The surface this nanobody is modelled to cover lies near the C-terminus of a type II toxin-antitoxin death-on-curing family toxin from a Candidatus Aenigmatarchaeota archaeon. It is made of helices and loops that mix charged and hydrophobic side chains. All structures and binding effects here are computed estimates, and none has been measured.

Target: MKVVYLTIEEVVKIHEDMIKETGGHPGIISYGNLDFTVNQAKIPKNIERIATTLFYGILTSHPFIDGNKRTAISVLETFLEENDARLVAKNEELWNIVHIVSEGKLKFEEVVKWIKEVVKW

Starting nanobody: DVQLVESGGGLVQPGGSLRLSCAASESTFSKSIMAWYRQGPGEQRELVAVIASDGSTYYADSVKGRFTISRDNAKNMVYLLMSNLRPEDTAVYYCNRMAKDPWGQGTQVTVSS

Folding the sequences together gives this model.
């Protein structure tokens, strides 16, 4: 299976579009954190691990001024859709996970396990 | 689907303690992320505590230092030890695999003098 990776530019576009649609202040507070996250997401070959790397990295490193949680969700959804998959978590489940990951309280490998359970092909 | 049965609730005075139990119907439950939630009167269900498959834990700020989540993999059980209980802890408590499963009946905890 050939993976469709997201570029930094695409992630920023997703962020800007999400802020435009839902409110807040667009912008990058740490380009370095964003660059690291996107580049780390190109290393795995498994869709679930790539998705986790993007999602986890945005949530834990907070590369944007505002809307990091909403952006992380949008990036996750977009990446999965580009790779013929979809996120099927209930809203309550999704926001519970987002909260504890953003606090740095759930380890990367546990998030990988969760992603595998809530992705449908 | 995993069937989840909560127990151990009751009426306690402020400052008291309770230990809640969660029994799961499937043996693989011990490898899942497990969580306790609560829903107070007229409130939305909120996440209270999480225990990951590797044993690491997370607590909501409102209960940190007072509640302890634990698991017994041999018995497929998850527990919530609640100490120094406050009236605002009054709620129906539920366990779940991070809101993945159908909700059980829950167990009522009432903190009142």
């Amino acid at each position: 299976m050939k993976v469709v990776y997201l570029t930094i530019e695409e992630v920023v576009k997703i962020h800007e579009d999400m802020i435009k649609e839902t409110g807040g202040h667009p912008g990058i507070i740490s380009y370095g954190n964003l660059d690291f996250t996107v580049n780390q997401a190109k290393i795995p070959k498994n869709i679930e691990r790539i998705a986790t790397t993007l999602f986890y990295g945005i949530l834990t490193s907070h590369p944007f001024i505002d809307g990091n949680k909403r952006t992380a969700i949008s990036v996750l959804e977009t990446f999965l859709e580009e790779n013929d998959a979809r996120l099927v978590a209930k809203n309550e489940e999704l926001w519970n996970i987002v909260h504890i990951v953003s606090e740095g309280k759930l380890k990367f490998e546990e998030v990988v396990k969760w992603i595998k359970e809530v992705v449908k092909w | 689907d995993v069937q989840l049965v909560e127990s151990g609730g009751g009426l306690v005075q402020p400052g008291g303690s309770l230990r809640l139990s969660c029994a799961a119907s499937e043996s693989t439950f011990s490898k899942s992320i497990m969580a306790w939630y609560r829903q107070g009167p007229g409130e939305q269900r909120e996440l209270v505590a999480v225990i990951a498959s590797d044993g690491s834990t997370y607590y909501a700020d409102s209960v940190k230092g007072r509640f302890t989540i634990s698991r017994d993999n041999a018995k497929n059980m998850v527990y919530l030890l609640m100490s120094n209980l406050r009236p605002e802890d009054t709620a129906v408590y539920y366990c779940n695999r991070m809101a993945k499963d159908p909700w059980g009946q829950g167990t009522q905890v009432t903190v009142s003098s």

Numbering is sequential along each chain, without an antibody scheme. Each mutant is compared with the template, the best design so far. Swaps are always in the nanobody, mostly in its binding loops, the CDRs.

## Mutant 1

What happens when CDR3 takes Met98Asn and Ala99Arg?

Result: The mutant ranks lower. Both positions become more polar, but neither it nor the starting design docks convincingly, so contacts cannot explain the drop.

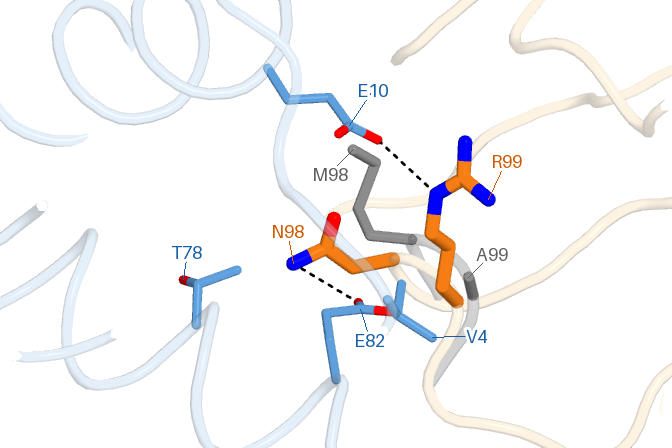
Met98Asn and Ala99Arg near target Glu10, Thr78 and Glu82, with the old binder laid onto the new pose, old side chains gray, new ones orange and target residues blue. Dashes in these pictures mark polar contacts in a single prediction; the description keeps to bonds found in a majority of the models.

## Mutant 2

How do Ala52Phe, Asp54Asn and Tyr58Phe in CDR2 fare?

Result: They underperform in silico. Adding a ring while removing a charge and a hydroxyl leaves the binder's placement uncertain.

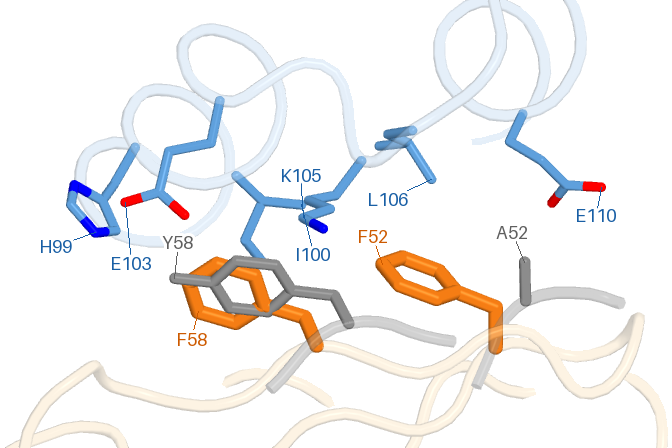
Tyr58Phe and Ala52Phe with target His99, Ile100, Leu106 and Glu110.

## Mutant 3

What about Ser53Lys in CDR2 with Ala99Tyr in CDR3?

Result: The pair is predicted to diminish binding. Both side chains gain reach, yet no reliable interface appears.

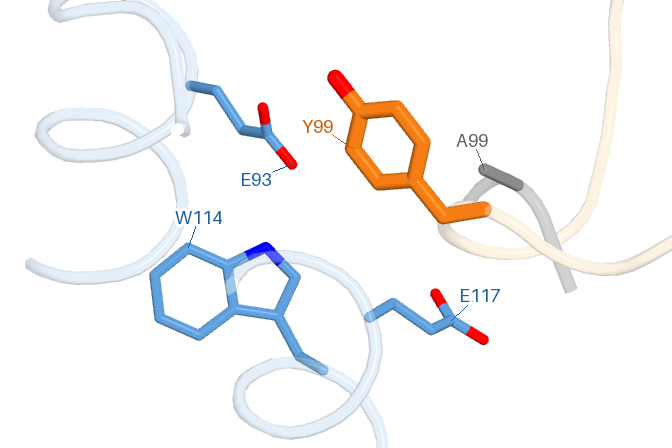
Ala99Tyr near target Glu93, Trp114 and Glu117, with the old binder laid onto the new pose.

## Mutant 4

Does CDR2 benefit from Asp54Trp, Ser56Tyr and Tyr58Ile?

Result: This mutant ranks below the template. The loop is more hydrophobic, but has no dependable position on the target.

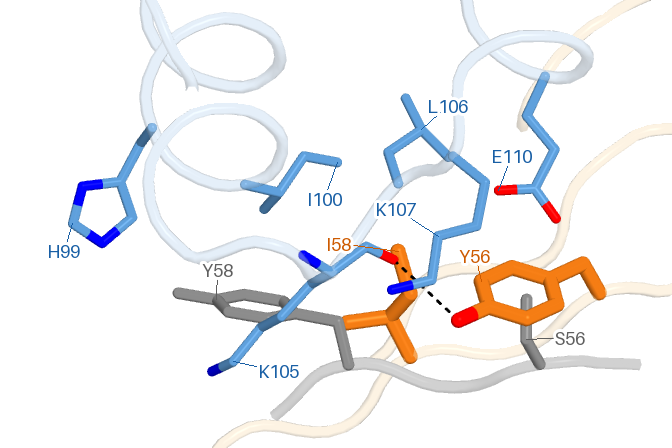
Tyr58Ile and Ser56Tyr with target His99, Ile100, Leu106 and Glu110.

## Mutant 5

What does Ala99Ser in CDR3 do alone?

Result: It underperforms in silico. The added hydroxyl could form a hydrogen bond, but the docking stays unresolved.

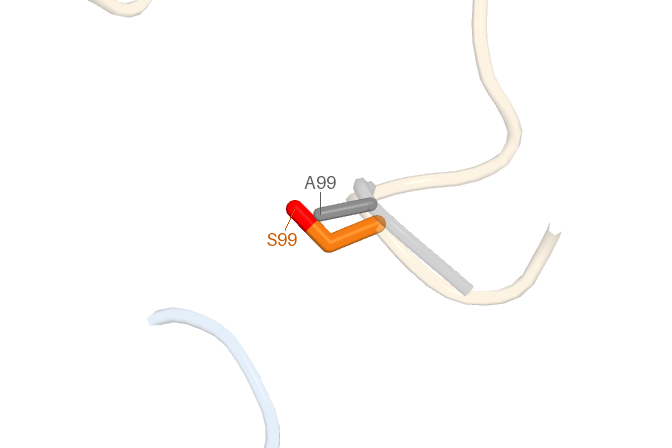
Ala99Ser, with the old binder laid onto the new pose and no target residue close enough to draw.

## Mutant 6

How does Met98Val in CDR3 compare?

Result: The swap is predicted to diminish binding. Valine is shorter and less flexible than methionine, though no trustworthy pose shows whether that is the cause.

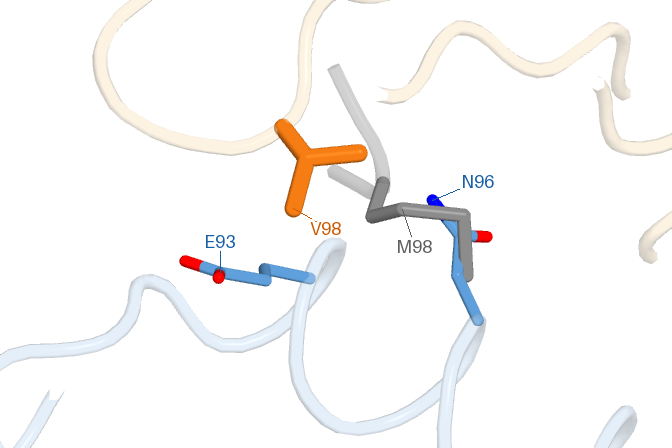
Met98Val near target Glu93 and Asn96, with the old binder laid onto the new pose.

## Mutant 7

Where does Ser53Leu in CDR2 rank?

Result: It ranks lower. A greasy side chain replaces a small polar one, with no credible contacts to interpret.

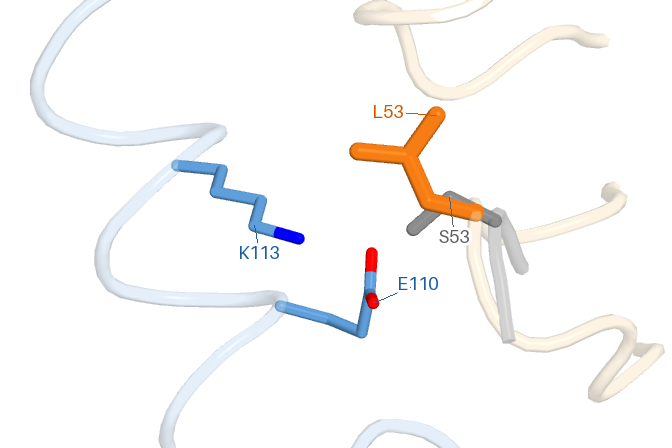
Ser53Leu with target Glu110 and Lys113.

## Mutant 8

What follows from Ala52Lys in CDR2 and Asp101Glu in CDR3?

Result: The mutant underperforms in silico. A new positive charge and a longer acid leave its orientation in doubt.

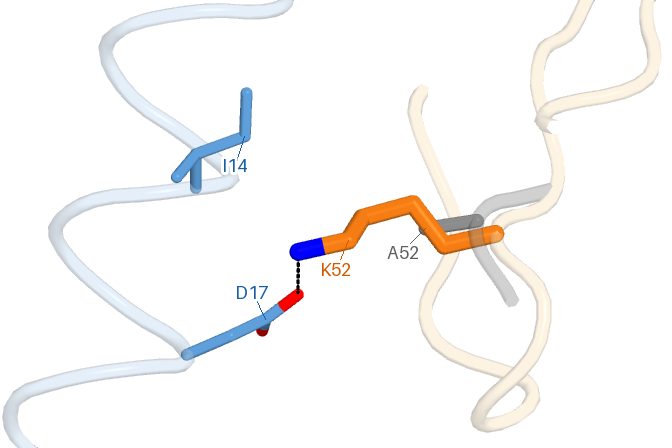
Ala52Lys near target Ile14 and Asp17, with the old binder laid onto the new pose.

## Mutant 9

How does CDR3 respond to Met98Leu and Lys100Phe?

Result: The swaps are predicted to diminish binding. The loop trades a charge for an aromatic ring without finding a clear site.

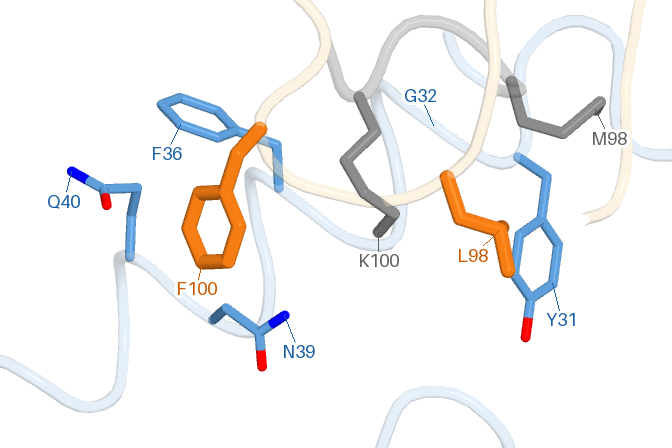
Met98Leu and Lys100Phe near target Tyr31, Phe36 and Gln40, with the old binder laid onto the new pose.

## Mutant 10

What about Asp54Ser in CDR2 with Ala99Ser and Lys100Gly in CDR3?

Result: The mutant ranks higher and becomes the template. A credible pose now emerges. Binder Ser54 hydrogen-bonds to target Glu110, Ser99 rests against target Glu117 and hydrogen-bonds to it, and Gly100 grazes target Glu93.

Hydroxyls suit acidic partners, and removing Asp54 may relieve repulsion from Glu110. No swap can take sole credit, and Ala99Ser alone ranks lower in mutant 5.

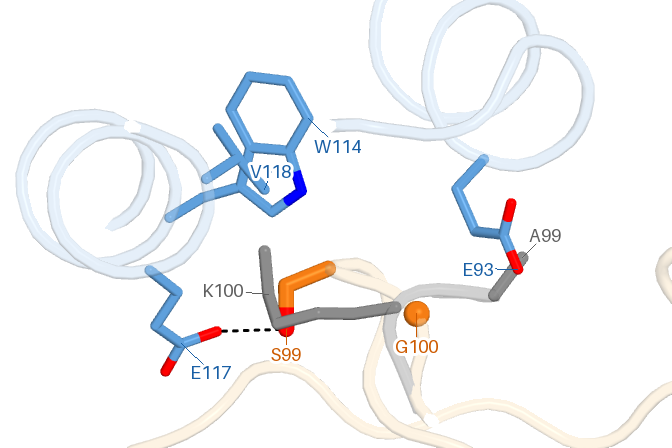
Ala99Ser and Lys100Gly near target Glu93, Trp114 and Glu117, with the old binder laid onto the new pose.

## Mutant 11

What do Tyr58Phe in CDR2 and Ser99Lys in CDR3 do to this template?

Result: They are predicted to diminish binding sharply. In the template, Tyr58 hydrogen-bonds to target His99 and lies against target Ile100, while Ser99 bonds to Glu117. Both hydroxyls go and the pose becomes unreliable, but either swap could be responsible.

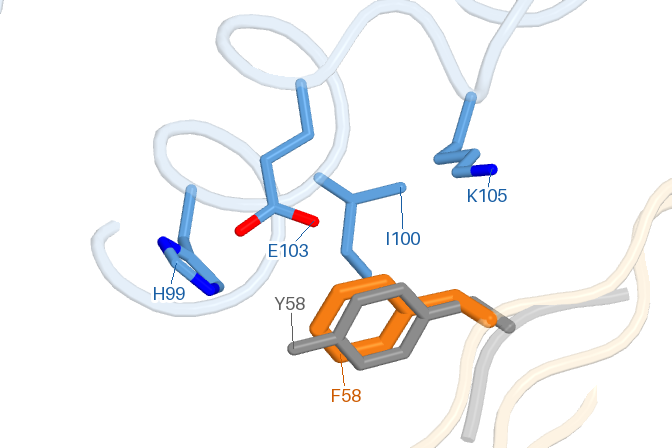
Tyr58Phe with target His99, Ile100, Glu103 and Lys105.

## Mutant 12

How do Val50Phe in CDR2 and Gly100Glu in CDR3 fare?

Result: The mutant ranks far lower and has no convincing pose. The template's Val50 sits against target Ile100, where a ring may be too bulky. Glutamate at binder position 100 could also be repelled by target Glu93, which the glycine just reaches.

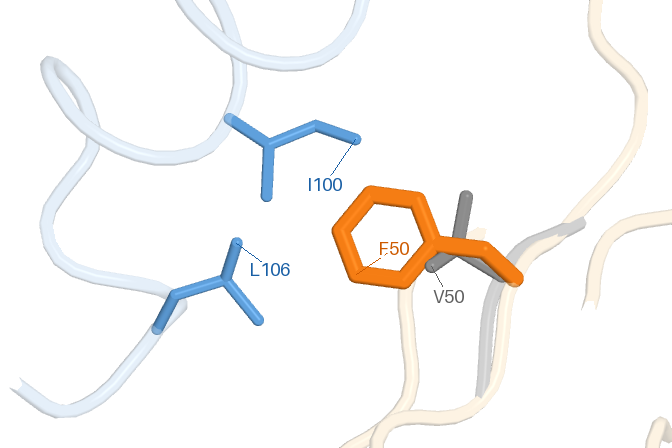
Val50Phe with target Ile100 and Leu106, the mutant laid onto the template's pose.

## Mutant 13

What happens with Ala52Asn and Ser54Thr in CDR2?

Result: The pair underperforms badly in silico. The template's Ala52 leans on target Glu110 and Ser54 hydrogen-bonds to it, whereas the mutant cannot be placed with confidence. Threonine keeps the hydroxyl, so crowding by one or both larger side chains is a plausible cause.

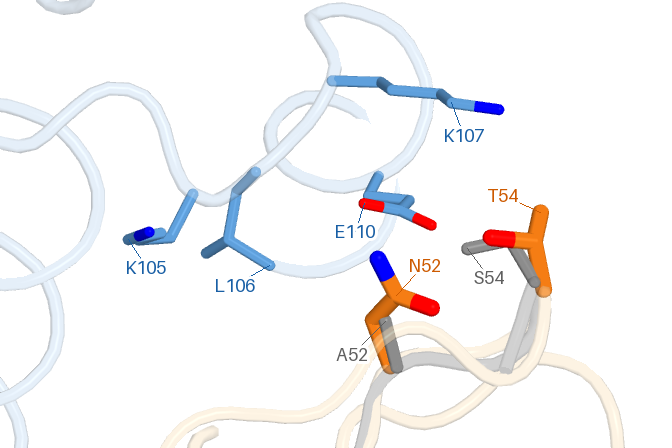
Ala52Asn and Ser54Thr with target Leu106, Lys107 and Glu110, the mutant laid onto the template's pose.

## Mutant 14

What does Tyr58Lys in CDR2 do alone?

Result: It is predicted to diminish binding greatly. The tyrosine's bond to target His99 and its contact with Ile100 go, along with any reliable pose. A flexible, charged chain probably covers this patch less well than a ring.

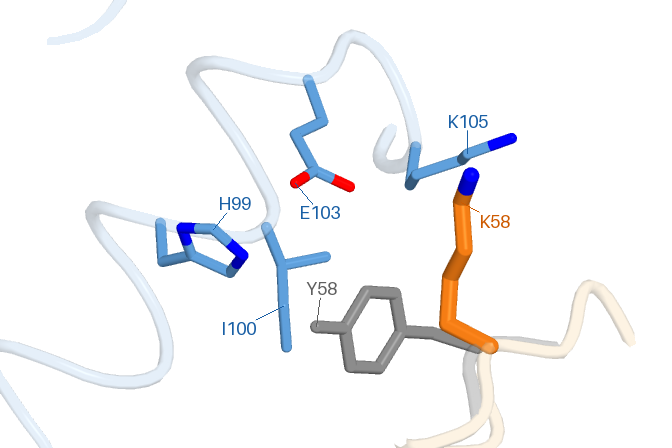
Tyr58Lys with target His99, Ile100, Glu103 and Lys105.

## Mutant 15

How do Ser54Asn and Tyr58Ile in CDR2 combine with Met98Phe in CDR3?

Result: The mutant falls far down the ranking, and its docking is uncertain. The template's Met98 nestles against target Asn96 and Ile97, with a backbone hydrogen bond to target Trp114. A rigid ring may fit there poorly, but the bonds from Ser54 to Glu110 and from Tyr58 to His99 are also at stake.

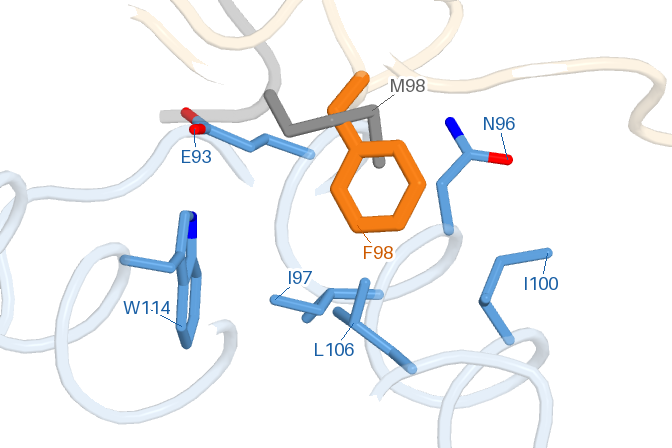
Met98Phe with target Asn96, Ile97, Ile100 and Trp114.

## Mutant 16

Where does Tyr58Trp in CDR2 rank?

Result: It outperforms the template in silico and replaces it. Tryptophan keeps the contact with target Ile100, spreads onto His99 and Lys105, and hydrogen-bonds to Glu103 where tyrosine bonds to His99. The broader ring and its NH donor seem to outweigh a salt bridge lost elsewhere, between binder Arg45 and target Glu92.

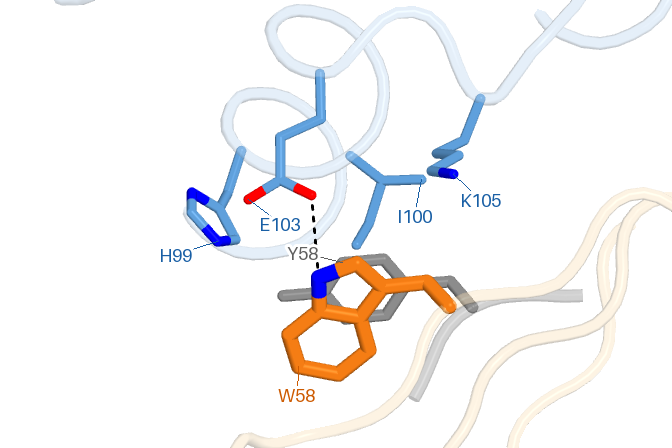
Tyr58Trp with target His99, Ile100, Glu103 and Lys105.

## Mutant 17

What comes of Ala52Gly in CDR2 with Ser99Arg in CDR3?

Result: The pair is predicted to boost binding greatly and is carried forward. Gly52, like the alanine, only brushes target Leu106 and Glu110. Arg99 hydrogen-bonds to the backbone of target Glu117, replacing the serine's contacts with that residue.

Elsewhere, binder Ile33 moves from Glu110 to Trp114, and binder Tyr37 now touches and hydrogen-bonds to Glu93, while Ser54 gives up a side-chain bond to Glu110. This suggests that the whole binder settles differently, though the shares of the two swaps are unknown. Arg99 also appears in mutant 1, which ranks lower, so its value may depend on the surrounding residues.

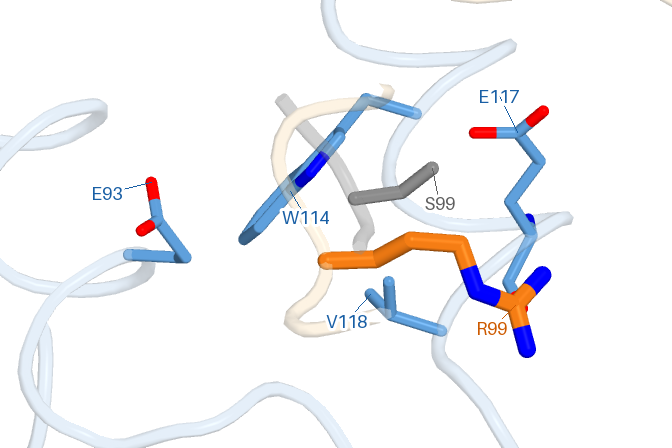
Ser99Arg with target Glu93, Trp114, Glu117 and Val118.

## What the target asks of a binder

Mutant 17 is the best design overall. It ranks far above the start, has a confidently predicted interface, and carries Ala52Gly, Asp54Ser, Tyr58Trp, Ala99Arg and Lys100Gly.

Final nanobody: DVQLVESGGGLVQPGGSLRLSCAASESTFSKSIMAWYRQGPGEQRELVAVIGSSGSTWYADSVKGRFTISRDNAKNMVYLLMSNLRPEDTAVYYCNRMRGDPWGQGTQVTVSS

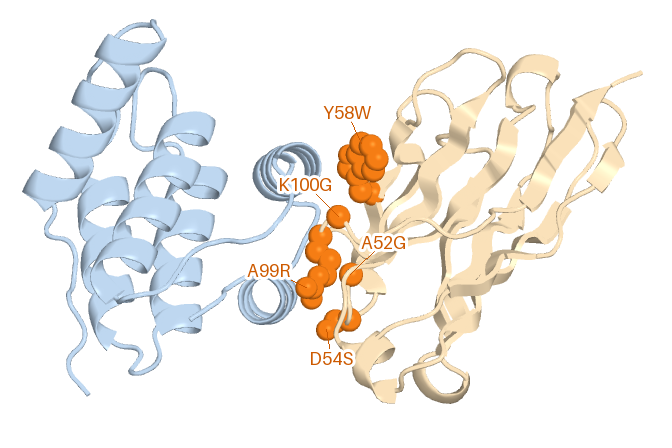
The final complex, with the target pale blue, the binder pale orange and side chains that differ from the start as orange spheres.

The predictions favor hydrophobic cover for the middle of the site. Binder Val50, Trp58 and Met98 meet target Ile100, Ile33 meets Leu106 and Trp114, and framework Leu47 joins Met98 against Asn96. The clearest single preference is at binder position 58, for a broad aromatic ring that can donate a hydrogen bond to target Glu103.

At the acidic rim they favor hydrogen-bond donors and positive charge. Target Glu110 bonds to the backbone of binder residues 53 to 56 and to the Ser56 side chain, an arrangement that small residues at 52 and 54 probably allow. Target Glu117 takes a salt bridge from Arg97 and hydrogen bonds from Ser32 and Arg99, while Glu93 pairs with framework Tyr37.

They disfavor lysine in place of the ring at binder position 58. With less certainty, since these swaps come in combinations, they also argue against extra bulk at 50, 52 and 54, phenylalanine at 98, and an acid at 100 facing target Glu93.